Target, Myb/SANT-like DNA-binding domain-containing protein 3 from Pleocyemata (possibly a single domain of it): MAEYGEGAEGRRKWFIPYEKKVLTALIEQHKDVVECKKRDGASNREKEKVWEVIAAQFSAHPSTQARTSRELRRCWENMKARAKKALDR

Starting binder, a nanobody (VHH): EVQLVESGGGLVQAGGSLRLSCAASGFTVSSNTMTWYRQAPGKEREWVAAILSDGSTYYADSVKGRFTISRDNSKNTVYLQMNSLKPEDTAVYYCNVLVRLPSGDEAAYWGQGTQVTVSS

Folding the sequences together gives this model.
Amino acid sequence: MAEYGEGAEGRRKWFIPYEKKVLTALIEQHKDVVECKKRDGASNREKEKVWEVIAAQFSAHPSTQARTSRELRRCWENMKARAKKALDR
Amino acid sequence: EVQLVESGGGLVQAGGSLRLSCAASGFTVSSNTMTWYRQAPGKEREWVAAILSDGSTYYADSVKGRFTISRDNSKNTVYLQMNSLKPEDTAVYYCNVLVRLPSGDEAAYWGQGTQVTVSS
Repeated sequence: MAEYGEGAEGRRKWFIPYEKKVLTALIEQHKDVVECKKRDGASNREKEKVWEVIAAQFSAHPSTQARTSRELRRCWENMKARAKKALDR
Repeated sequence: EVQLVESGGGLVQAGGSLRLSCAASGFTVSSNTMTWYRQAPGKEREWVAAILSDGSTYYADSVKGRFTISRDNSKNTVYLQMNSLKPEDTAVYYCNVLVRLPSGDEAAYWGQGTQVTVSS
């Protein structure tokens, strides 16, 4: 009963270490926008657009699963939160 | 069926220009993020440029000021205008799209590529 992949359920929910490394490198390429502290509507819209570019770049990597900009942004926020907790210890 | 077909590659002298085309079918180019990538022999695939659904464009630092991504929605086609070409621009150029599926997931599709060779 060898089956092709998991179909829709074969999509992994968590990010593996390699994927986090890829994401971090992509964020570094765009950090002026991604880490901009301005909160006006134009700055927020530009961040959303750059996250769409990052999603396209991430999903084009041969060893990554395709991910939405929202998923990647949340992954980044979680990584930052973990790093902050480690520093506060 | 999603298809992307690149064309317009060829041999050009350094300093010259080429325009690549990516003809799309099975989806609407103006509704999706379209990208160009390139891969030189023995190197990893490199992102080059993107055009978002709202027409915003983004470029890798190595091509800024020399390359322009654009589209013609009536032909469902994306272009890459390459000016001031250098030998290091030699690569197979690929068109790519990230399509939102009815499930809410996204899937990436690739063309077969077009060869660009820049001689010194």

The site is a helical stretch of the target from Glu46 to Ala60, together with loop residues including Arg11 and Thr68. In the starting design, the binder's CDR2 meets target Glu46, Lys49 and their neighbors, its framework lies against Val53, Ala56, Gln57 and Ala60, and CDR3 reaches Ala55 and the loops. Numbering runs sequentially along each chain and follows no antibody scheme.

All structures and binding effects described here are computed, not measured. Each trial changes the parent, the best binder up to that point.

## Trial 1: position 108

The predicted effect of changing alanine 108 to threonine is stronger binding. In CDR3, Ala108 only grazes target Ser59, whereas Thr108 packs against it. The slightly larger, branched side chain probably fills space that a methyl group leaves open. This variant becomes the parent.

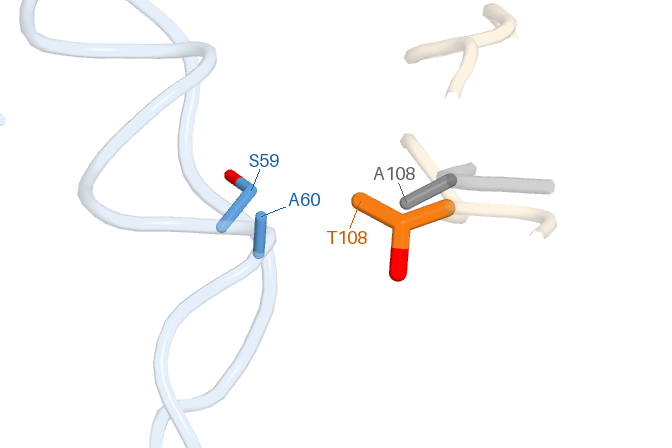
Alanine 108 to threonine beside target Ser59 and Ala60, with the old side chain gray, the new one orange and target residues blue. Here and below, any dashes link polar atoms that lie close in one sampled model; the text counts only contacts that most of the models share.

## Trial 2: positions 28 and 106

Given threonine 28 to leucine and glutamate 106 to arginine, the variant is expected to bind far better than the parent. Position 28, in CDR1, has no stable target contact with either residue. In CDR3, Glu106 rests on target Thr68, while Arg106 extends over Ala66 as well. Arginine's longer reach is a plausible source of the gain, although this trial cannot separate the changes. Both are carried forward.

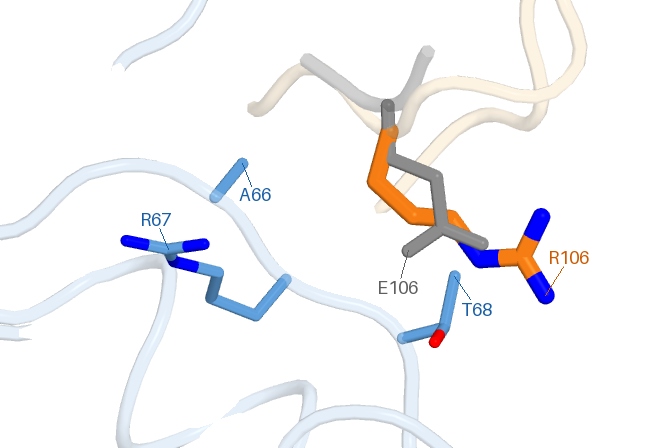
Glutamate 106 to arginine, with target Ala66, Arg67 and Thr68.

## Trial 3: positions 58 and 98

Tyrosine 58 to valine with leucine 98 to phenylalanine is predicted to be highly unfavorable to binding. In CDR2, Tyr58 hydrogen-bonds to target Glu46 and packs against Glu46, Val50 and Val53. Valine has neither the hydroxyl nor the reach, and touches only Lys49 and Val53. Binder Asp54 and Ser56 also lose their polar bonds to target Lys49.

In CDR3, Phe98 meets the same target residues as Leu98: Ala55, Ala56 and Ser59. Disruption around CDR2 thus seems the likelier cause, though neither change is isolated. The parent is retained.

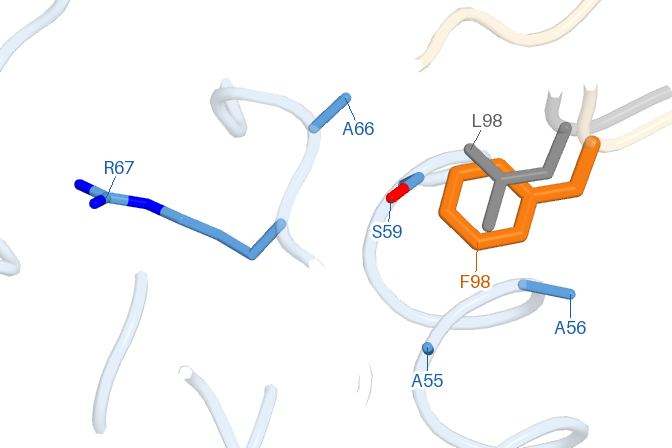
Leucine 98 to phenylalanine, with target Ala55, Ala56, Ser59, Ala66 and Arg67.

## Trial 4: positions 99 and 103

Within the binder, changing valine 99 to leucine and serine 103 to aspartate increases the computed affinity. Neither CDR3 position holds a lasting contact with the target before or after, and binder Leu98 stops packing on target Ser59. The contacts do not explain the improvement. Both changes pass into the new parent.

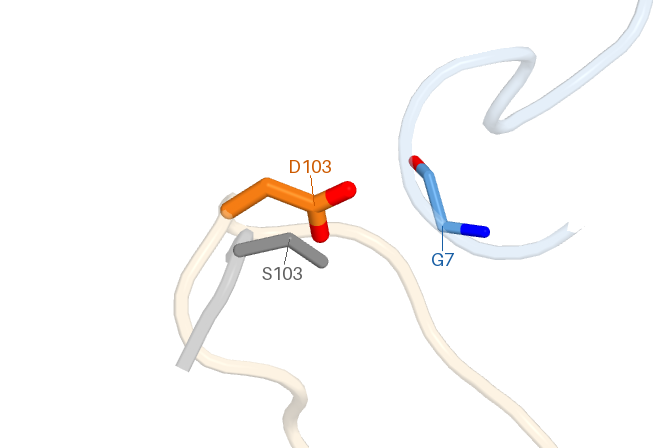
Serine 103 to aspartate, with target Gly7.

## Trial 5: positions 104 and 108

Following glycine 104 to glutamine and threonine 108 to lysine, the target is predicted to be bound much more weakly. Lys108 still packs on target Ser59 and adds hydrogen bonds to Thr64 and to the backbone at Ser59, His61 and Thr64. Gln104 gives up glycine's faint contact with target Thr68.

The pose shifts, however: binder Leu98 leaves target Ala55 and Ala56 for Ser59, and binder Asp105 loses its salt bridge to target Arg11. The new hydrogen bonds apparently do not repay these losses. Neither change is kept.

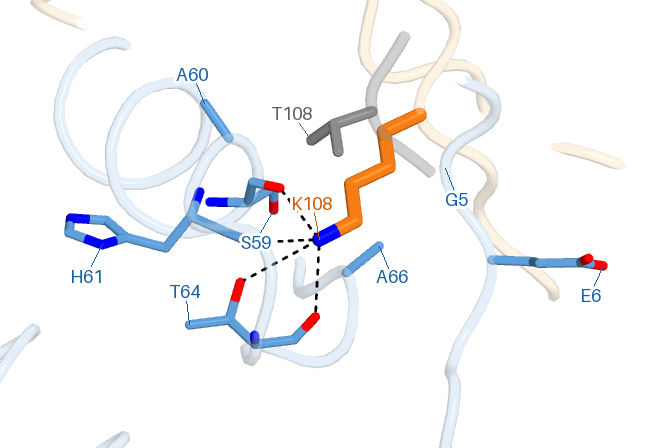
Threonine 108 to lysine, with target residues including Ser59, Ala60, His61 and Thr64.

## Trial 6: position 107

Changing alanine 107 to tyrosine is expected to weaken binding greatly. Both side chains merely brush target Ala66, so the contacts give no clear reason. One possibility is that a bulky ring fits poorly in this part of CDR3 and earns no packing in return. Ala107 stays.

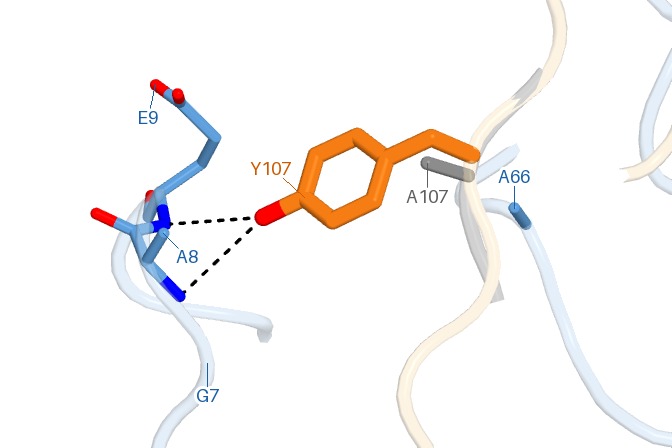
Alanine 107 to tyrosine, with target Gly7, Ala8, Glu9 and Ala66.

## Trial 7: positions 103 and 106

With aspartate 103 to serine and arginine 106 to tryptophan, the variant is expected to fall far short of the parent. Position 103 remains without a stable contact. Arg106 lies along target Ala66, Arg67 and Thr68 in the parent, but Trp106 reaches only Thr68. The pose moves, and binder Leu98 loses target Ala56. A rigid indole may follow this loop less well than a flexible chain, although the change at 103 could also contribute. The parent stands.

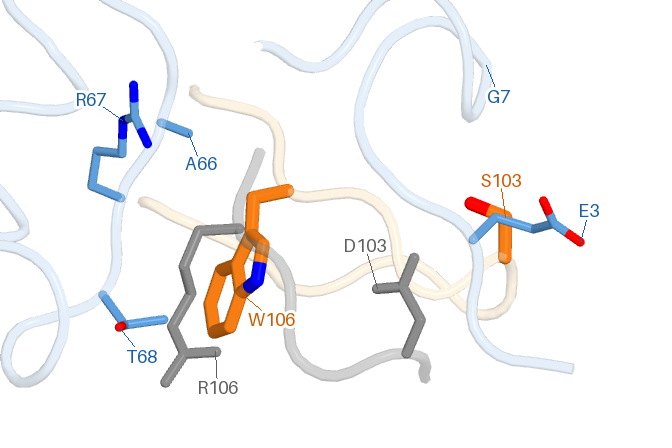
Arginine 106 to tryptophan and aspartate 103 to serine, with target Glu3, Gly7, Ala66, Arg67 and Thr68.

## Trial 8: positions 96 and 107

In the model, asparagine 96 to tryptophan with alanine 107 to tryptophan appears very unfavorable to binding. In CDR3, Asn96 hardly reaches target Ala60, whereas Trp96 packs on Ala56, Ser59 and Ala60. Trp107 trades a marginal contact with target Ala66 for packing on Glu6 and Gly7.

The binder settles into a different pose. Its Leu98 loses target Ala55 and Ala56, and its Asp105 loses the salt bridge to target Arg11. Binder Arg106 pairs with target Glu71 but also approaches the like charge of Arg11. The added bulk seems to displace more useful contacts than it creates, and both changes are dropped.

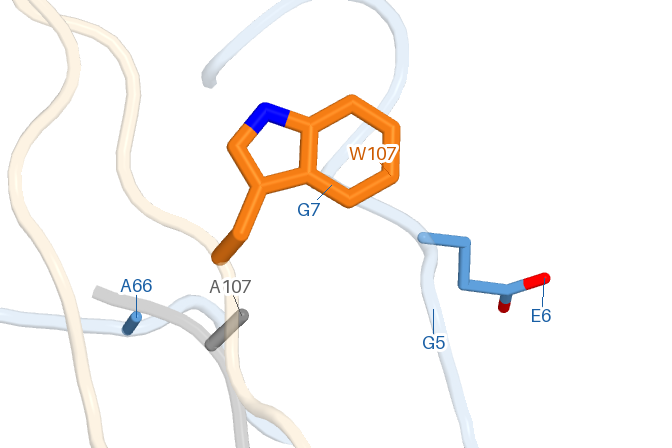
Alanine 107 to tryptophan, with target Gly5, Glu6, Gly7 and Ala66.

## Trial 9: position 52

The change of leucine 52 to valine decreases the binder's predicted affinity. In CDR2, Leu52 packs against target Lys49 and Glu52, whose side chains offer nonpolar stems beneath their charged tips. The shorter valine keeps only Lys49. Binder Thr33, Ala50 and Ser56 gain packing along the helix, but this apparently does not replace leucine's reach. Leu52 is retained.

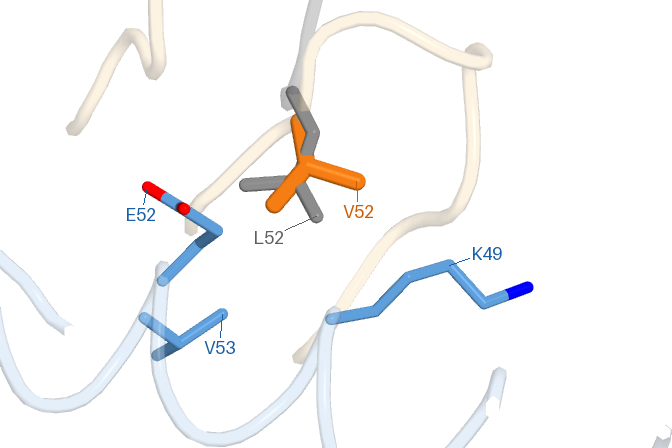
Leucine 52 to valine, with target Lys49, Glu52 and Val53.

## Trial 10: positions 58 and 105

After tyrosine 58 to proline and aspartate 105 to serine, predicted binding is far worse than the parent's. The complex cannot be modelled reliably, so the new contacts are unknown. The changes remove the ring that covers target Lys49, Val50 and Val53, the hydroxyl that bonds to Glu46, and the charge that pairs with Arg11. Losing anchors in both CDR2 and CDR3 may leave too little to hold the pose. The parent is unchanged.

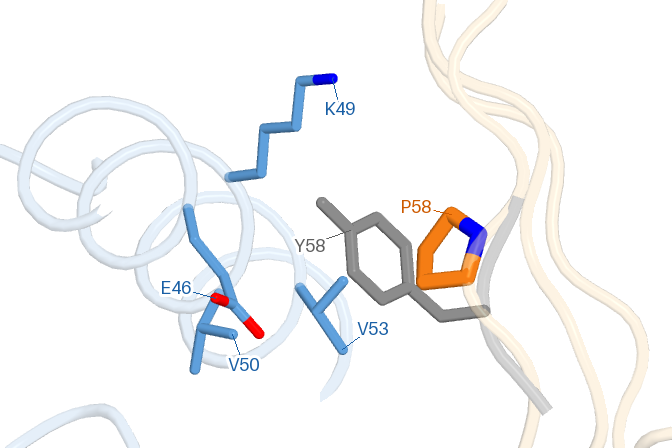
Tyrosine 58 to proline, with target Glu46, Lys49, Val50 and Val53.

## Trial 11: positions 98 and 104

The predicted result of leucine 98 to proline and glycine 104 to leucine is much weaker binding. Pro98 keeps target Ala56 but loses Ala55, and Leu104 lacks glycine's light touch on Thr68. As the pose shifts, binder Arg106 loses target Arg67 and binder Thr108 loses target Ser59. Introducing proline and removing glycine both restrict the backbone, so either could reshape CDR3. Neither is carried forward.

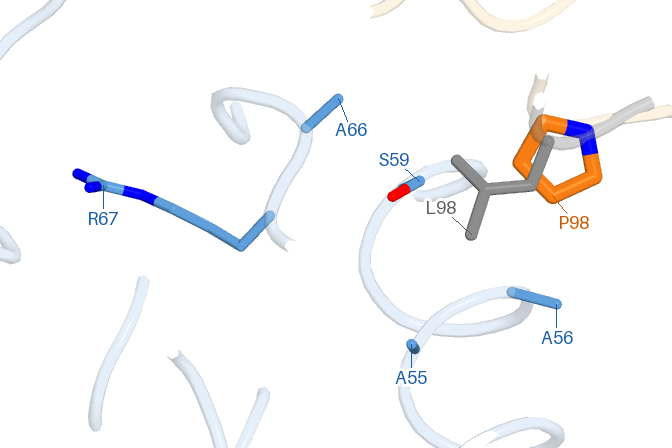
Leucine 98 to proline, with target Ala55, Ala56, Ser59, Ala66 and Arg67.

## Trial 12: positions 58 and 105

Given tyrosine 58 to glutamate and aspartate 105 to glycine, the variant is expected to bind far less well than the parent. No dependable pose emerges. Glutamate puts a negative charge where the ring covered target valines and bonded to the acidic Glu46, while glycine cannot form a salt bridge with target Arg11. Either could account for the loss, and both are discarded.

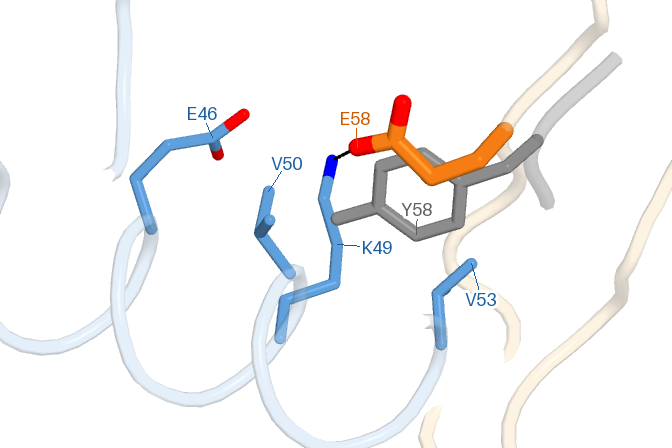
Tyrosine 58 to glutamate, with target Glu46, Lys49, Val50 and Val53.

## Trial 13: position 106

Arginine 106 to tryptophan, placed alone in the parent, is predicted to be strongly unfavorable. As in trial 7, Trp106 keeps target Thr68 but loses Ala66 and Arg67, and binder Leu98 slips off target Ala56. This change is therefore enough for a large predicted loss with Asp103 still present. Size alone does not seem to suit the target loop, and Arg106 stays.

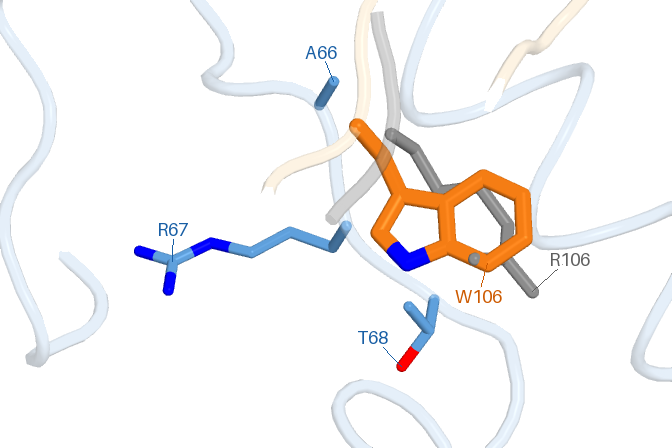
Arginine 106 to tryptophan, with target Ala66, Arg67 and Thr68.

## Trial 14: position 106

Returning arginine 106 to glutamate sharply decreases the computed affinity. Glu106 packs only on target Thr68, giving up Ala66 and Arg67. This reversal isolates the position and supports arginine as a major contributor in trial 2. Since neutral tryptophan loses the same contacts, a long, flexible fit along the loop may matter, though a role for positive charge cannot be excluded. The parent is kept.

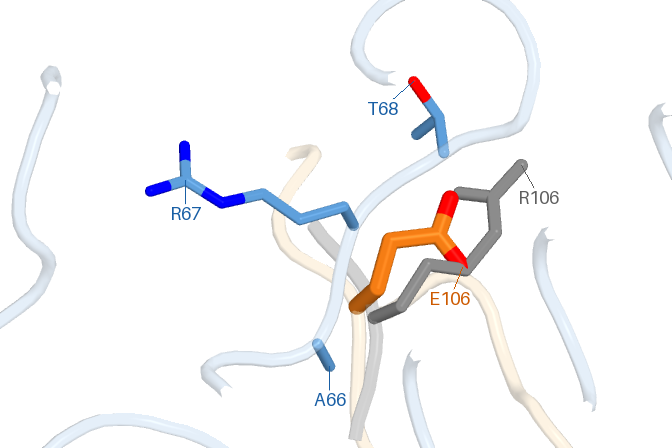
Arginine 106 to glutamate, with target Ala66, Arg67 and Thr68.

## Trial 15: position 56

Following serine 56 to tyrosine, the target is expected to be bound far more weakly. In CDR2, Ser56 hydrogen-bonds to target Lys49, while Tyr56 only packs against it. Nearby, binder Tyr58 loses its hydrogen bond to target Glu46. The large ring probably disturbs a polar arrangement that a short hydroxyl side chain fits well. Ser56 remains.

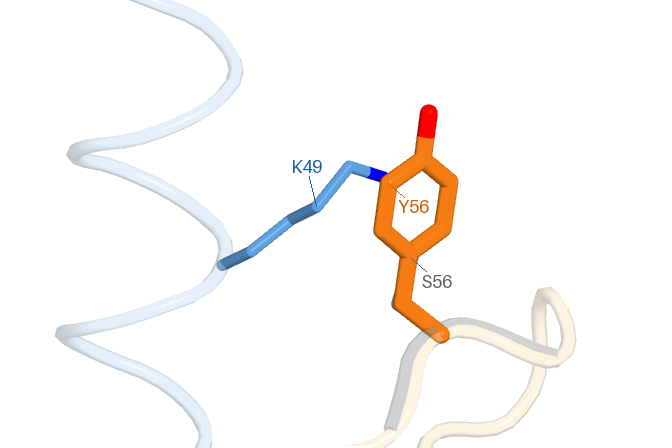
Serine 56 to tyrosine, with target Lys49.

## Trial 16: positions 56 and 58

The computed effect of serine 56 to proline and tyrosine 58 to glycine is far weaker binding. The model cannot place the binder with confidence. Neither new side chain can make the former hydrogen bonds to target Lys49 and Glu46, and glycine offers nothing to cover target Val50 and Val53. Both changes may also alter the CDR2 backbone. Neither is adopted.

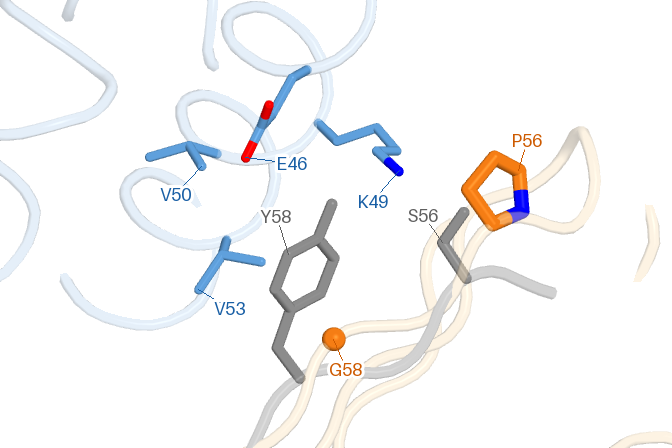
Tyrosine 58 to glycine and serine 56 to proline, with target Glu46, Lys49, Val50 and Val53.

## Final design

The best design overall is the variant from trial 4: EVQLVESGGGLVQAGGSLRLSCAASGFLVSSNTMTWYRQAPGKEREWVAAILSDGSTYYADSVKGRFTISRDNSKNTVYLQMNSLKPEDTAVYYCNVLLRLPDGDRATYWGQGTQVTVSS

It differs from the start by Leu28, Leu99, Asp103, Arg106 and Thr108. It is predicted to bind far better, and its interface is modelled with confidence.

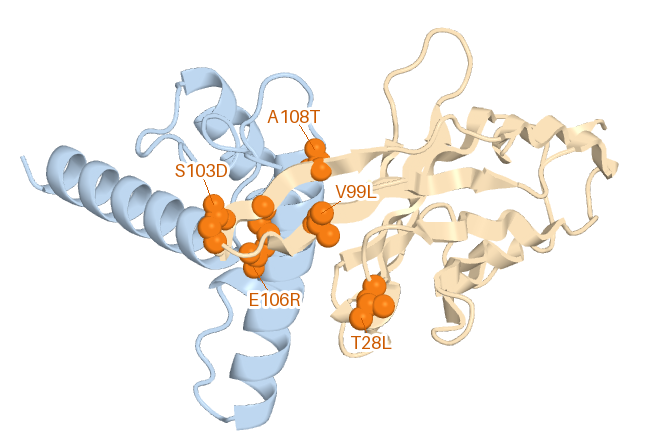
The final complex, with the target pale blue, the binder pale orange and the side chains that differ from the start as orange spheres.

## What the target wants

Along the target helix, the predictions favor a CDR2 that combines nonpolar packing with short polar groups. Binder Leu52 spans target Lys49 and Glu52, Asp54 and Ser56 supply a negative charge and a hydroxyl for Lys49, and Tyr58 covers Val50 and Val53 while bonding to Glu46. Framework Trp47 lies on target Val53 and Gln57, and Tyr37 and Trp110 on Ala60; these were not varied.

In CDR3, the predictions favor a long, flexible arginine at 106 along target Ala66 to Thr68, a compact threonine at 108 against Ser59, and a small residue at 107. The best design also keeps Leu98 on target Ala55 and Ala56, Asp105 paired with target Arg11, and Gly104. These positions, like Tyr58, were only changed alongside others, so their individual importance is inferred.

The predictions argue against aromatic bulk at binder positions 56, 106 and 107, glutamate at 106, a shorter side chain at 52, replacing Tyr58, and new contacts that come at the cost of the existing pose.